The target is a DNA repair protein from Spiroplasma, possibly just one domain of it.

Target sequence: MKVIFHIDMNSFFASCHQVANPHLQGKPLVVANSSRRAVVTTANYEARQLGINSSMPLYKAKEICHHLEIVKQDFDLYVDFAQKLFDFNW

Starting nanobody, numbered sequentially rather than by an antibody scheme: QVQLVESGGGLVQVGGSLRLSCVVSGSVAVVLQIGWYRQAPGKRREMVADIYIGGSTDYAGSVKGRFTISRDNAKKTSYLQMNNVKPEDTGVYYCRLISRGEYWGQGTQVTVSS

This is the structural model for those sequences.
């Protein structure tokens, strides 16, 4: 399925995870990096409504929302989804 | 094998302009992000500009309003237009590409002289 719309990379990463795992839909969700002191790289709409933003330390995001859904960056997932949305590879 | 080749570096006078190119060869899947980094002697490599798959861009504060990043998907090329260059812009400029993996070019030297 081809979707024509303006895509923000940060919104795209979170959306990929929610499509891949429908249990995450409608819940506050963040994408975090894999470092020892992880930070939020992307926050979906629900998480942003709670005041959770990109660059926030993950521990602070957890203090704001105890039931926060957290997924790690998965570039293979993002590439696989992006290939379905775009007609070209480099 | 994926290769990134930077070109367009050289000597440029303060206040002048220079355009760098990063040509990607080989087969790579969707490019999620491509960007430019630079390293001056004795300093750490720093981000200069990024462009994302959806077209949004990000710049280091020191280059905002002077540098412009773009990508031409048909030519598999990213450009960095450097205007009103300053001595602190001197360094080796590297192209970085994010897809399923991270790829770096060999770098191109930019030297700003008065």

All structures and changes in binding described here are computed predictions, not measurements.

## Variant 1: G54S and R100K

Were the binder to take on G54S and R100K, the predicted result would be a loss of binding. G54, in CDR2, has no lasting target contact, while R100, in CDR3, forms salt bridges with target D76 and D80 and rests against V79. The variant cannot be placed reliably on the target. Lysine keeps the charge but may bridge the aspartates less well than arginine's broad tip, though the serine could also be responsible.

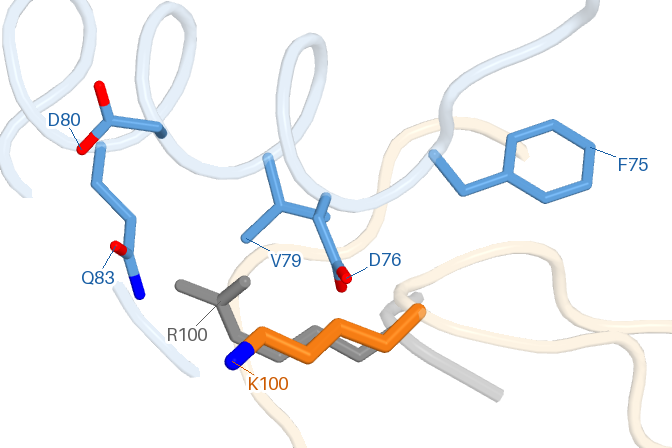
R100K near target F75, D76, V79, D80 and Q83, with the old side chain gray, the new one orange and target residues blue. Each close-up shows one of several predicted models, with close polar atoms joined by dashes; the text goes by what most predictions agree on, which may be fewer bonds.

## Variant 2: Y52D and L97N

In the prediction, Y52D and L97N render the binder neither more nor less potent at binding the target. In CDR2, Y52 only grazes target M9, whereas D52 lies against target F12 and hydrogen-bonds to its backbone. In CDR3, the polar N97 gives up most of leucine's packing on target W90. Binder V28 also loses its backbone bond to W90, and binder V30 leaves target A82 and Q83. Gains and losses may cancel.

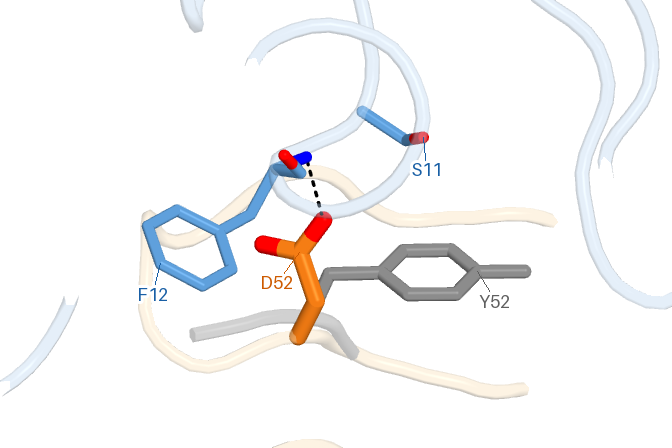
Y52D near target S11 and F12, with the old binder laid onto the new pose.

## Variant 3: V28I

V28I is expected to leave binding as is. V28, in CDR1, sits against target W90 and shares a backbone hydrogen bond with it. The longer isoleucine only brushes W90, and binder framework residue N73 loses contact with target F88. These losses carry no clear cost, which suggests some slack here.

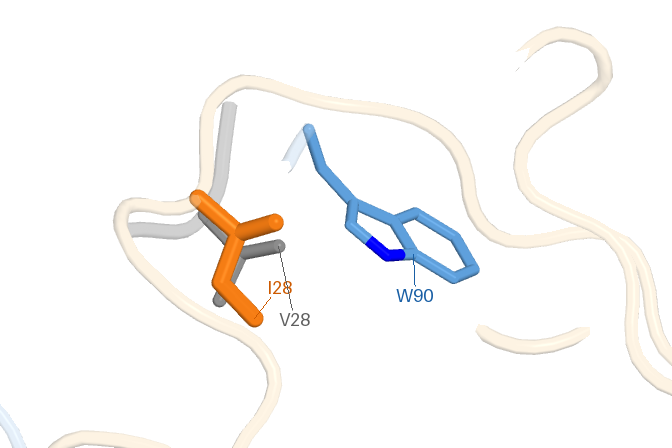
V28I beside target W90, with the old binder laid onto the new pose.

## Variant 4: A29G and Y52R

With A29G and Y52R in place, predicted binding is about the same as for the running best. A29, in CDR1, lightly touches target V79, Q83, N89 and W90; the more flexible glycine makes a backbone hydrogen bond with W90. R52 trades tyrosine's faint contact with target M9 for an equally faint one with F88. Binder V31 and R71 also engage F88, while binder V30 leaves target A82. The added contacts bring no evident benefit.

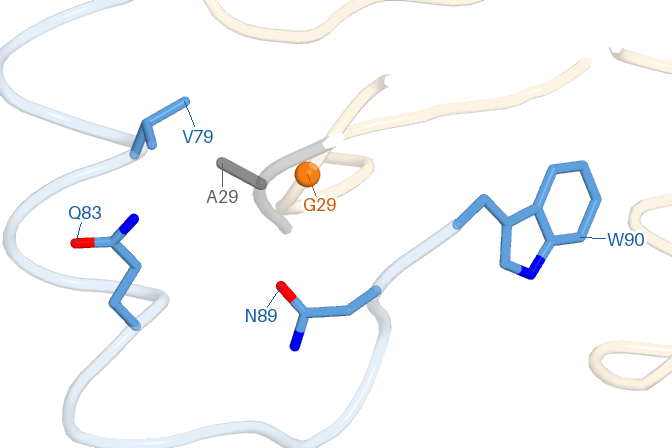
A29G among target V79, Q83, N89 and W90.

## Variant 5: V28T

Were the binder to take on V28T, the computed result would be no change in binding. Threonine resembles valine in shape but carries a hydroxyl. It keeps the backbone bond with target W90 and replaces valine's packing with a further hydrogen bond to the W90 backbone, apparently an even exchange. Binder N73 again loses target F88.

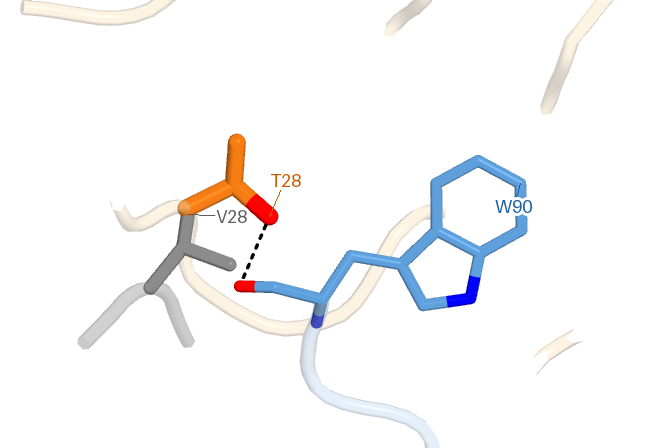
V28T beside target W90.

## Variant 6: S99G

S99G renders the binder less potent at binding the target, as modelled. S99, in CDR3, only skims target F75 and V79, yet with glycine there the complex has no dependable predicted arrangement. Such light contacts do not explain the loss. Glycine may loosen the loop that presents binder I98 and R100.

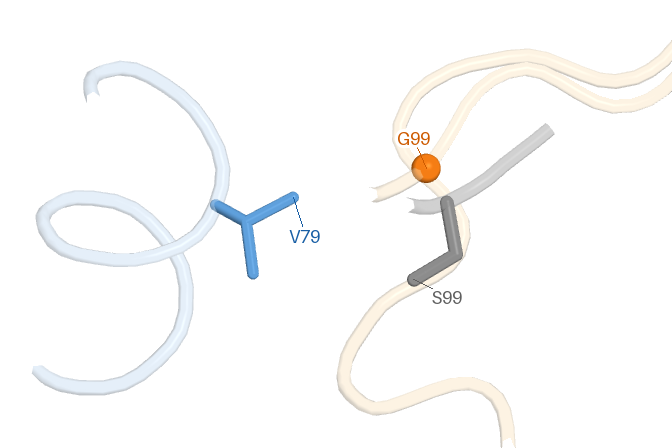
S99G near target V79.

## Variant 7: G26Y

G26Y is expected to leave binding as is. G26, in CDR1, has only a glancing contact with target W90, and the tyrosine finds no consistent partner. The position seems to lie at the rim, where a large ring is tolerated but adds nothing.

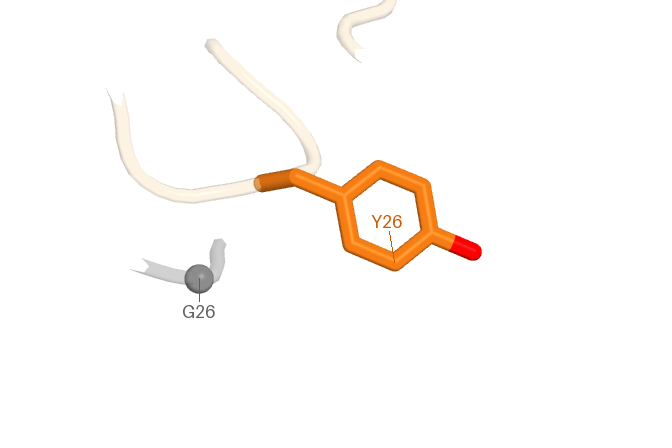
G26Y, with no target residue close enough to be drawn.

## Variant 8: I53W

With I53W in place, predicted binding is weaker than for the running best. I53, in CDR2, nestles against target F86, a natural hydrophobic pairing. With tryptophan, the binder's position becomes uncertain. The rigid double ring is probably too bulky for a site that suits isoleucine.

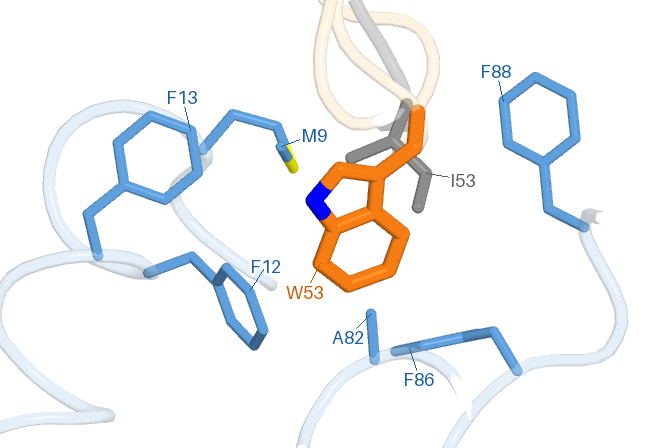
I53W near target M9, F12, F13, A82, F86 and F88.

## Variant 9: I98R

Were the binder to take on I98R, the predicted result would be an improvement in binding. Both residues at this CDR3 position lie against target F75, so the contacts alone do not explain the gain. Arginine can lay its long chain and flat, charged tip over an aromatic ring, and may also suit the acidic neighborhood of target D76, though no new salt bridge appears. I98R is carried forward.

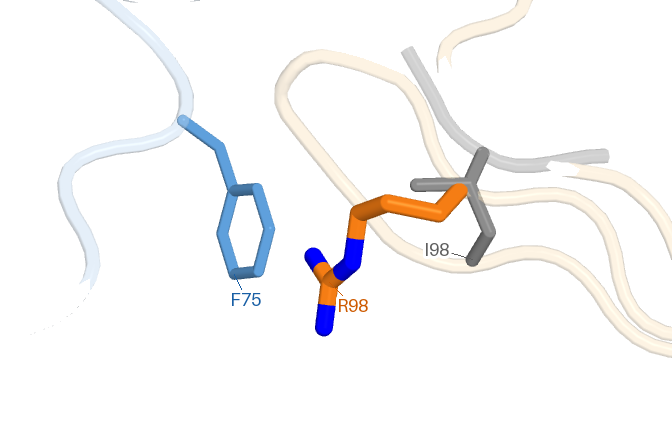
I98R beside target F75.

## Variant 10: A29T and G54F

A29T and G54F render the binder more potent at binding the target in the prediction. T29 turns alanine's light touches into a backbone hydrogen bond with target W90, although binder V28 loses its own and binder N73 leaves target F88. Where G54 merely grazes target M9, F54 settles against M9, F12, F86 and F88. Covering this hydrophobic patch is a plausible source of the gain, but the edits are not separated. Both are carried forward.

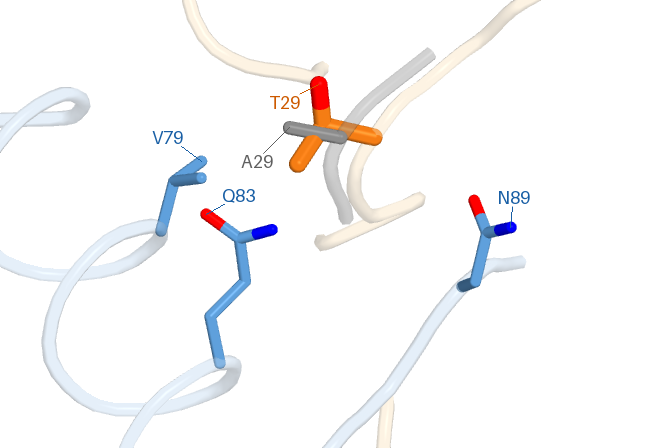
A29T near target V79, Q83 and N89.

## Variant 11: T29G

T29G is expected to weaken binding relative to the new running best. Glycine retains the backbone bond with target W90. Binder V28 gains packing on W90, while binder V30 loses target A82. These small shifts give no clear explanation; in this setting, threonine may help steady CDR1.

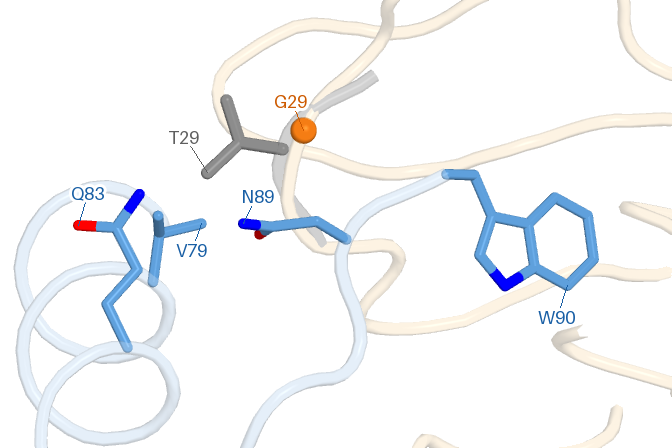
T29G among target V79, Q83, N89 and W90.

## Variant 12: T29Y and V31K

With T29Y and V31K in place, predicted binding is much weaker than for the running best. Beforehand, T29 bonds to target W90 through the backbone and V31, also in CDR1, presses against it. Afterward, no trustworthy placement emerges. Tyrosine may crowd the loop, or lysine may bring a charge into a hydrophobic contact, and either could account for the loss.

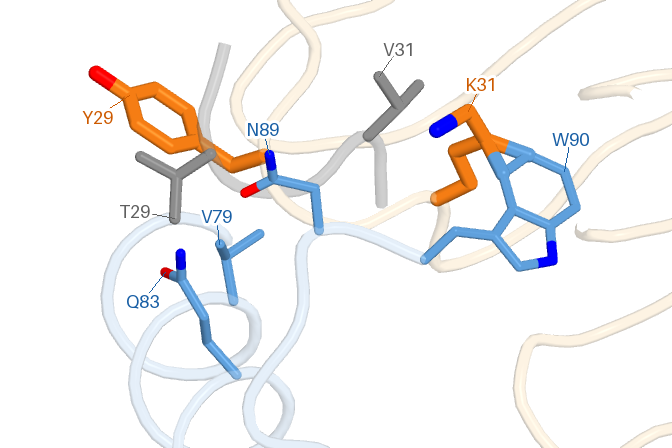
T29Y and V31K near target V79, Q83, N89 and W90.

## Variant 13: T29G and Y52D

Were the binder to take on T29G and Y52D, the predicted result would be a large improvement in binding. G29 keeps its backbone bond with target W90, and binder V28 regains both its bond and its packing there. Y52 leans on target F13, whereas the smaller D52 meets M9, and binder I53 picks up target F86. Binder V30 and L32 release target V79 and F13, respectively.

Since T29G alone is unfavorable, adding Y52D makes the difference, though it may need G29. D52 forms no salt bridge; its small size perhaps lets CDR2 seat better now that F54 is present, as it is not in variant 2. Both edits are carried forward.

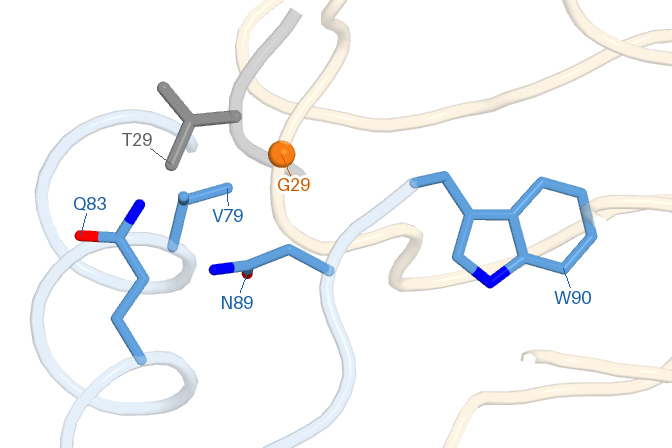
T29G near target V79, Q83, N89 and W90.

## Variant 14: F54M and R98I

F54M and R98I render the binder far less potent at binding the target, as computed. In the running best, F54 covers target I7, D8, M9, F12 and F86, and R98 rests on target F75. The variant has no well-defined position on the target. It both replaces a flat ring with a flexible chain and undoes an earlier favorable edit, so the cost cannot be assigned to one.

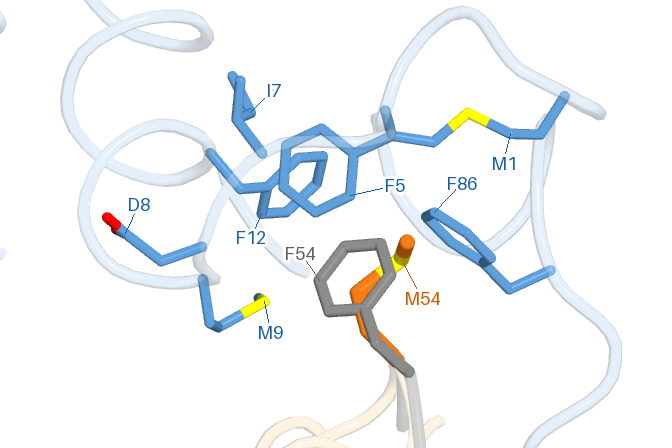
F54M near target M1, F5, I7, D8, M9, F12 and F86.

## Variant 15: D52I and F54M

D52I and F54M are expected to weaken binding greatly. I52 keeps only a trace of aspartate's contact with target M9, while M54 retains phenylalanine's partners except target D8. Binder R100 loses a hydrogen bond to the backbone of target D76, and binder N73 leaves F88. New backbone bonds from binder V30 and V31 to target N89 and F88 do not compensate. Hydrophobicity alone seems insufficient in CDR2, and shape probably matters too.

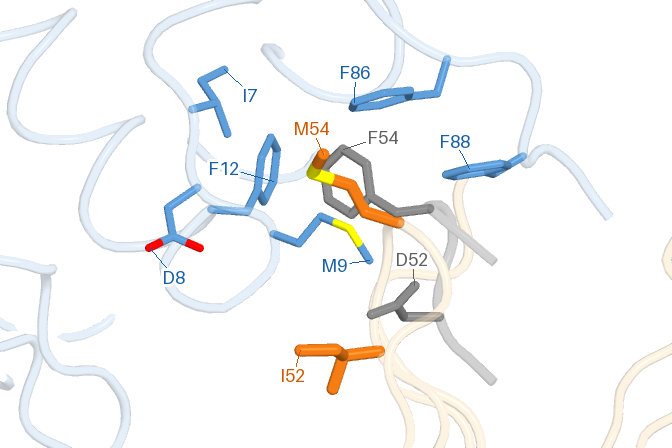
F54M and D52I near target I7, D8, M9, F12, F86 and F88.

## Variant 16: F54I and R98F

With F54I and R98F in place, predicted binding is much weaker than for the running best. The shorter, branched I54 holds target F12 and F86 but no longer reaches I7, D8 or M9, and binder D52 also loses M9. F98 keeps target F75 and adds F13 and T41, while binder V30 shifts from target A82 and Q83 toward V79 and N89. The extra aromatic packing may not repay the lost CDR2 contacts or the missing charge.

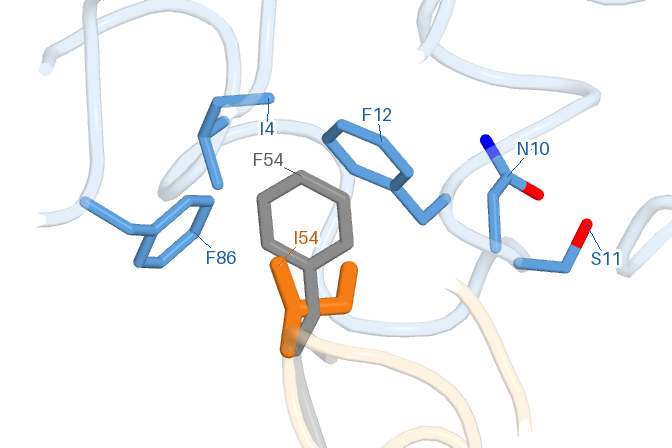
F54I near target I4, N10, S11, F12 and F86, with the old binder laid onto the new pose.

## Variant 17: V28L

Were the binder to take on V28L, the modelled result would be no change in binding. Leucine preserves both the packing and the backbone bond with target W90. Like isoleucine and threonine before it, it suggests that this position is undemanding among modestly sized side chains.

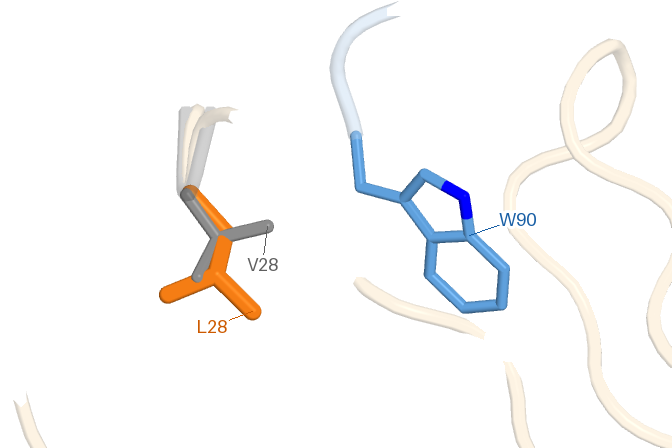
V28L beside target W90.

## Variant 18: F54I and R98I

In the prediction, F54I and R98I render the binder far less potent at binding the target. I54 again holds only target F12 and F86, while I98 stays on F75. Binder D52, V30 and R71 lose target M9, Q83 and W90, respectively, and new contacts from binder L32 to target F13 and binder I53 to target F12 do not make up for them. The resemblance to variant 16 points toward F54I, but both variants also remove R98.

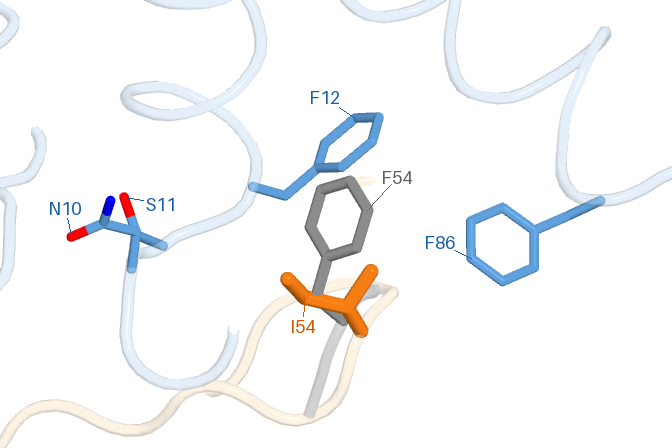
F54I near target N10, S11, F12 and F86, with the old binder laid onto the new pose.

## The resulting design

The overall best is variant 13, which differs from the start by A29G, Y52D, G54F and I98R. It is predicted to bind far better than the starting nanobody, with moderate confidence in the modelled interface.

Final sequence: QVQLVESGGGLVQVGGSLRLSCVVSGSVGVVLQIGWYRQAPGKRREMVADIDIFGSTDYAGSVKGRFTISRDNAKKTSYLQMNNVKPEDTGVYYCRLRSRGEYWGQGTQVTVSS

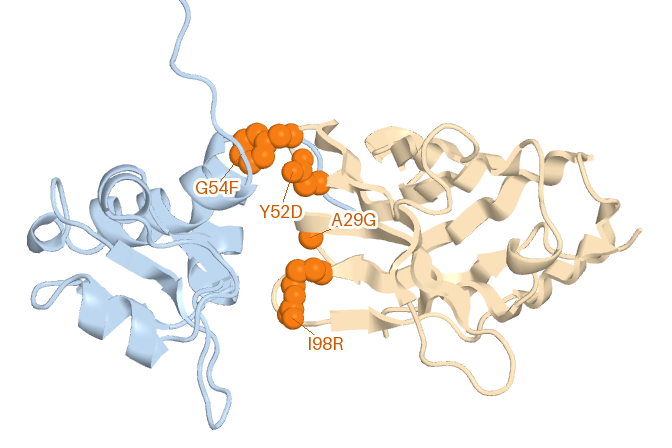
The whole final complex, with the target pale blue, the binder pale orange and side chains that differ from the start as orange spheres.

## What this target wants

On the largely hydrophobic patch formed by target I7, M9, F12, F86 and F88, the predictions favor a CDR2 with a small aspartate at 52, isoleucine at 53 and phenylalanine at 54. Tryptophan at 53 is best avoided. Every variant replacing F54 with methionine or isoleucine fares far worse, although each carries a second edit.

Along the target helix bearing F75, D76, V79 and D80, they favor arginines in CDR3: R98 against the aromatic ring and R100 paired with the aspartates. Glycine between them is unfavorable, and lysine at 100 is doubtful.

Target W90, the last residue of the sequence shown, is cradled by binder V24, V28, V31, I34 and L97 and the framework's R71, N73 and K76. Here the predictions favor keeping the mostly nonpolar lining and the CDR1 backbone hydrogen bonds. Position 29 does well with a small residue, glycine when paired with D52 and threonine when Y52 remains, while tyrosine at 29 together with lysine at 31 should be avoided. Positions 26 and 28 accept the substitutions tried but show no predicted gain.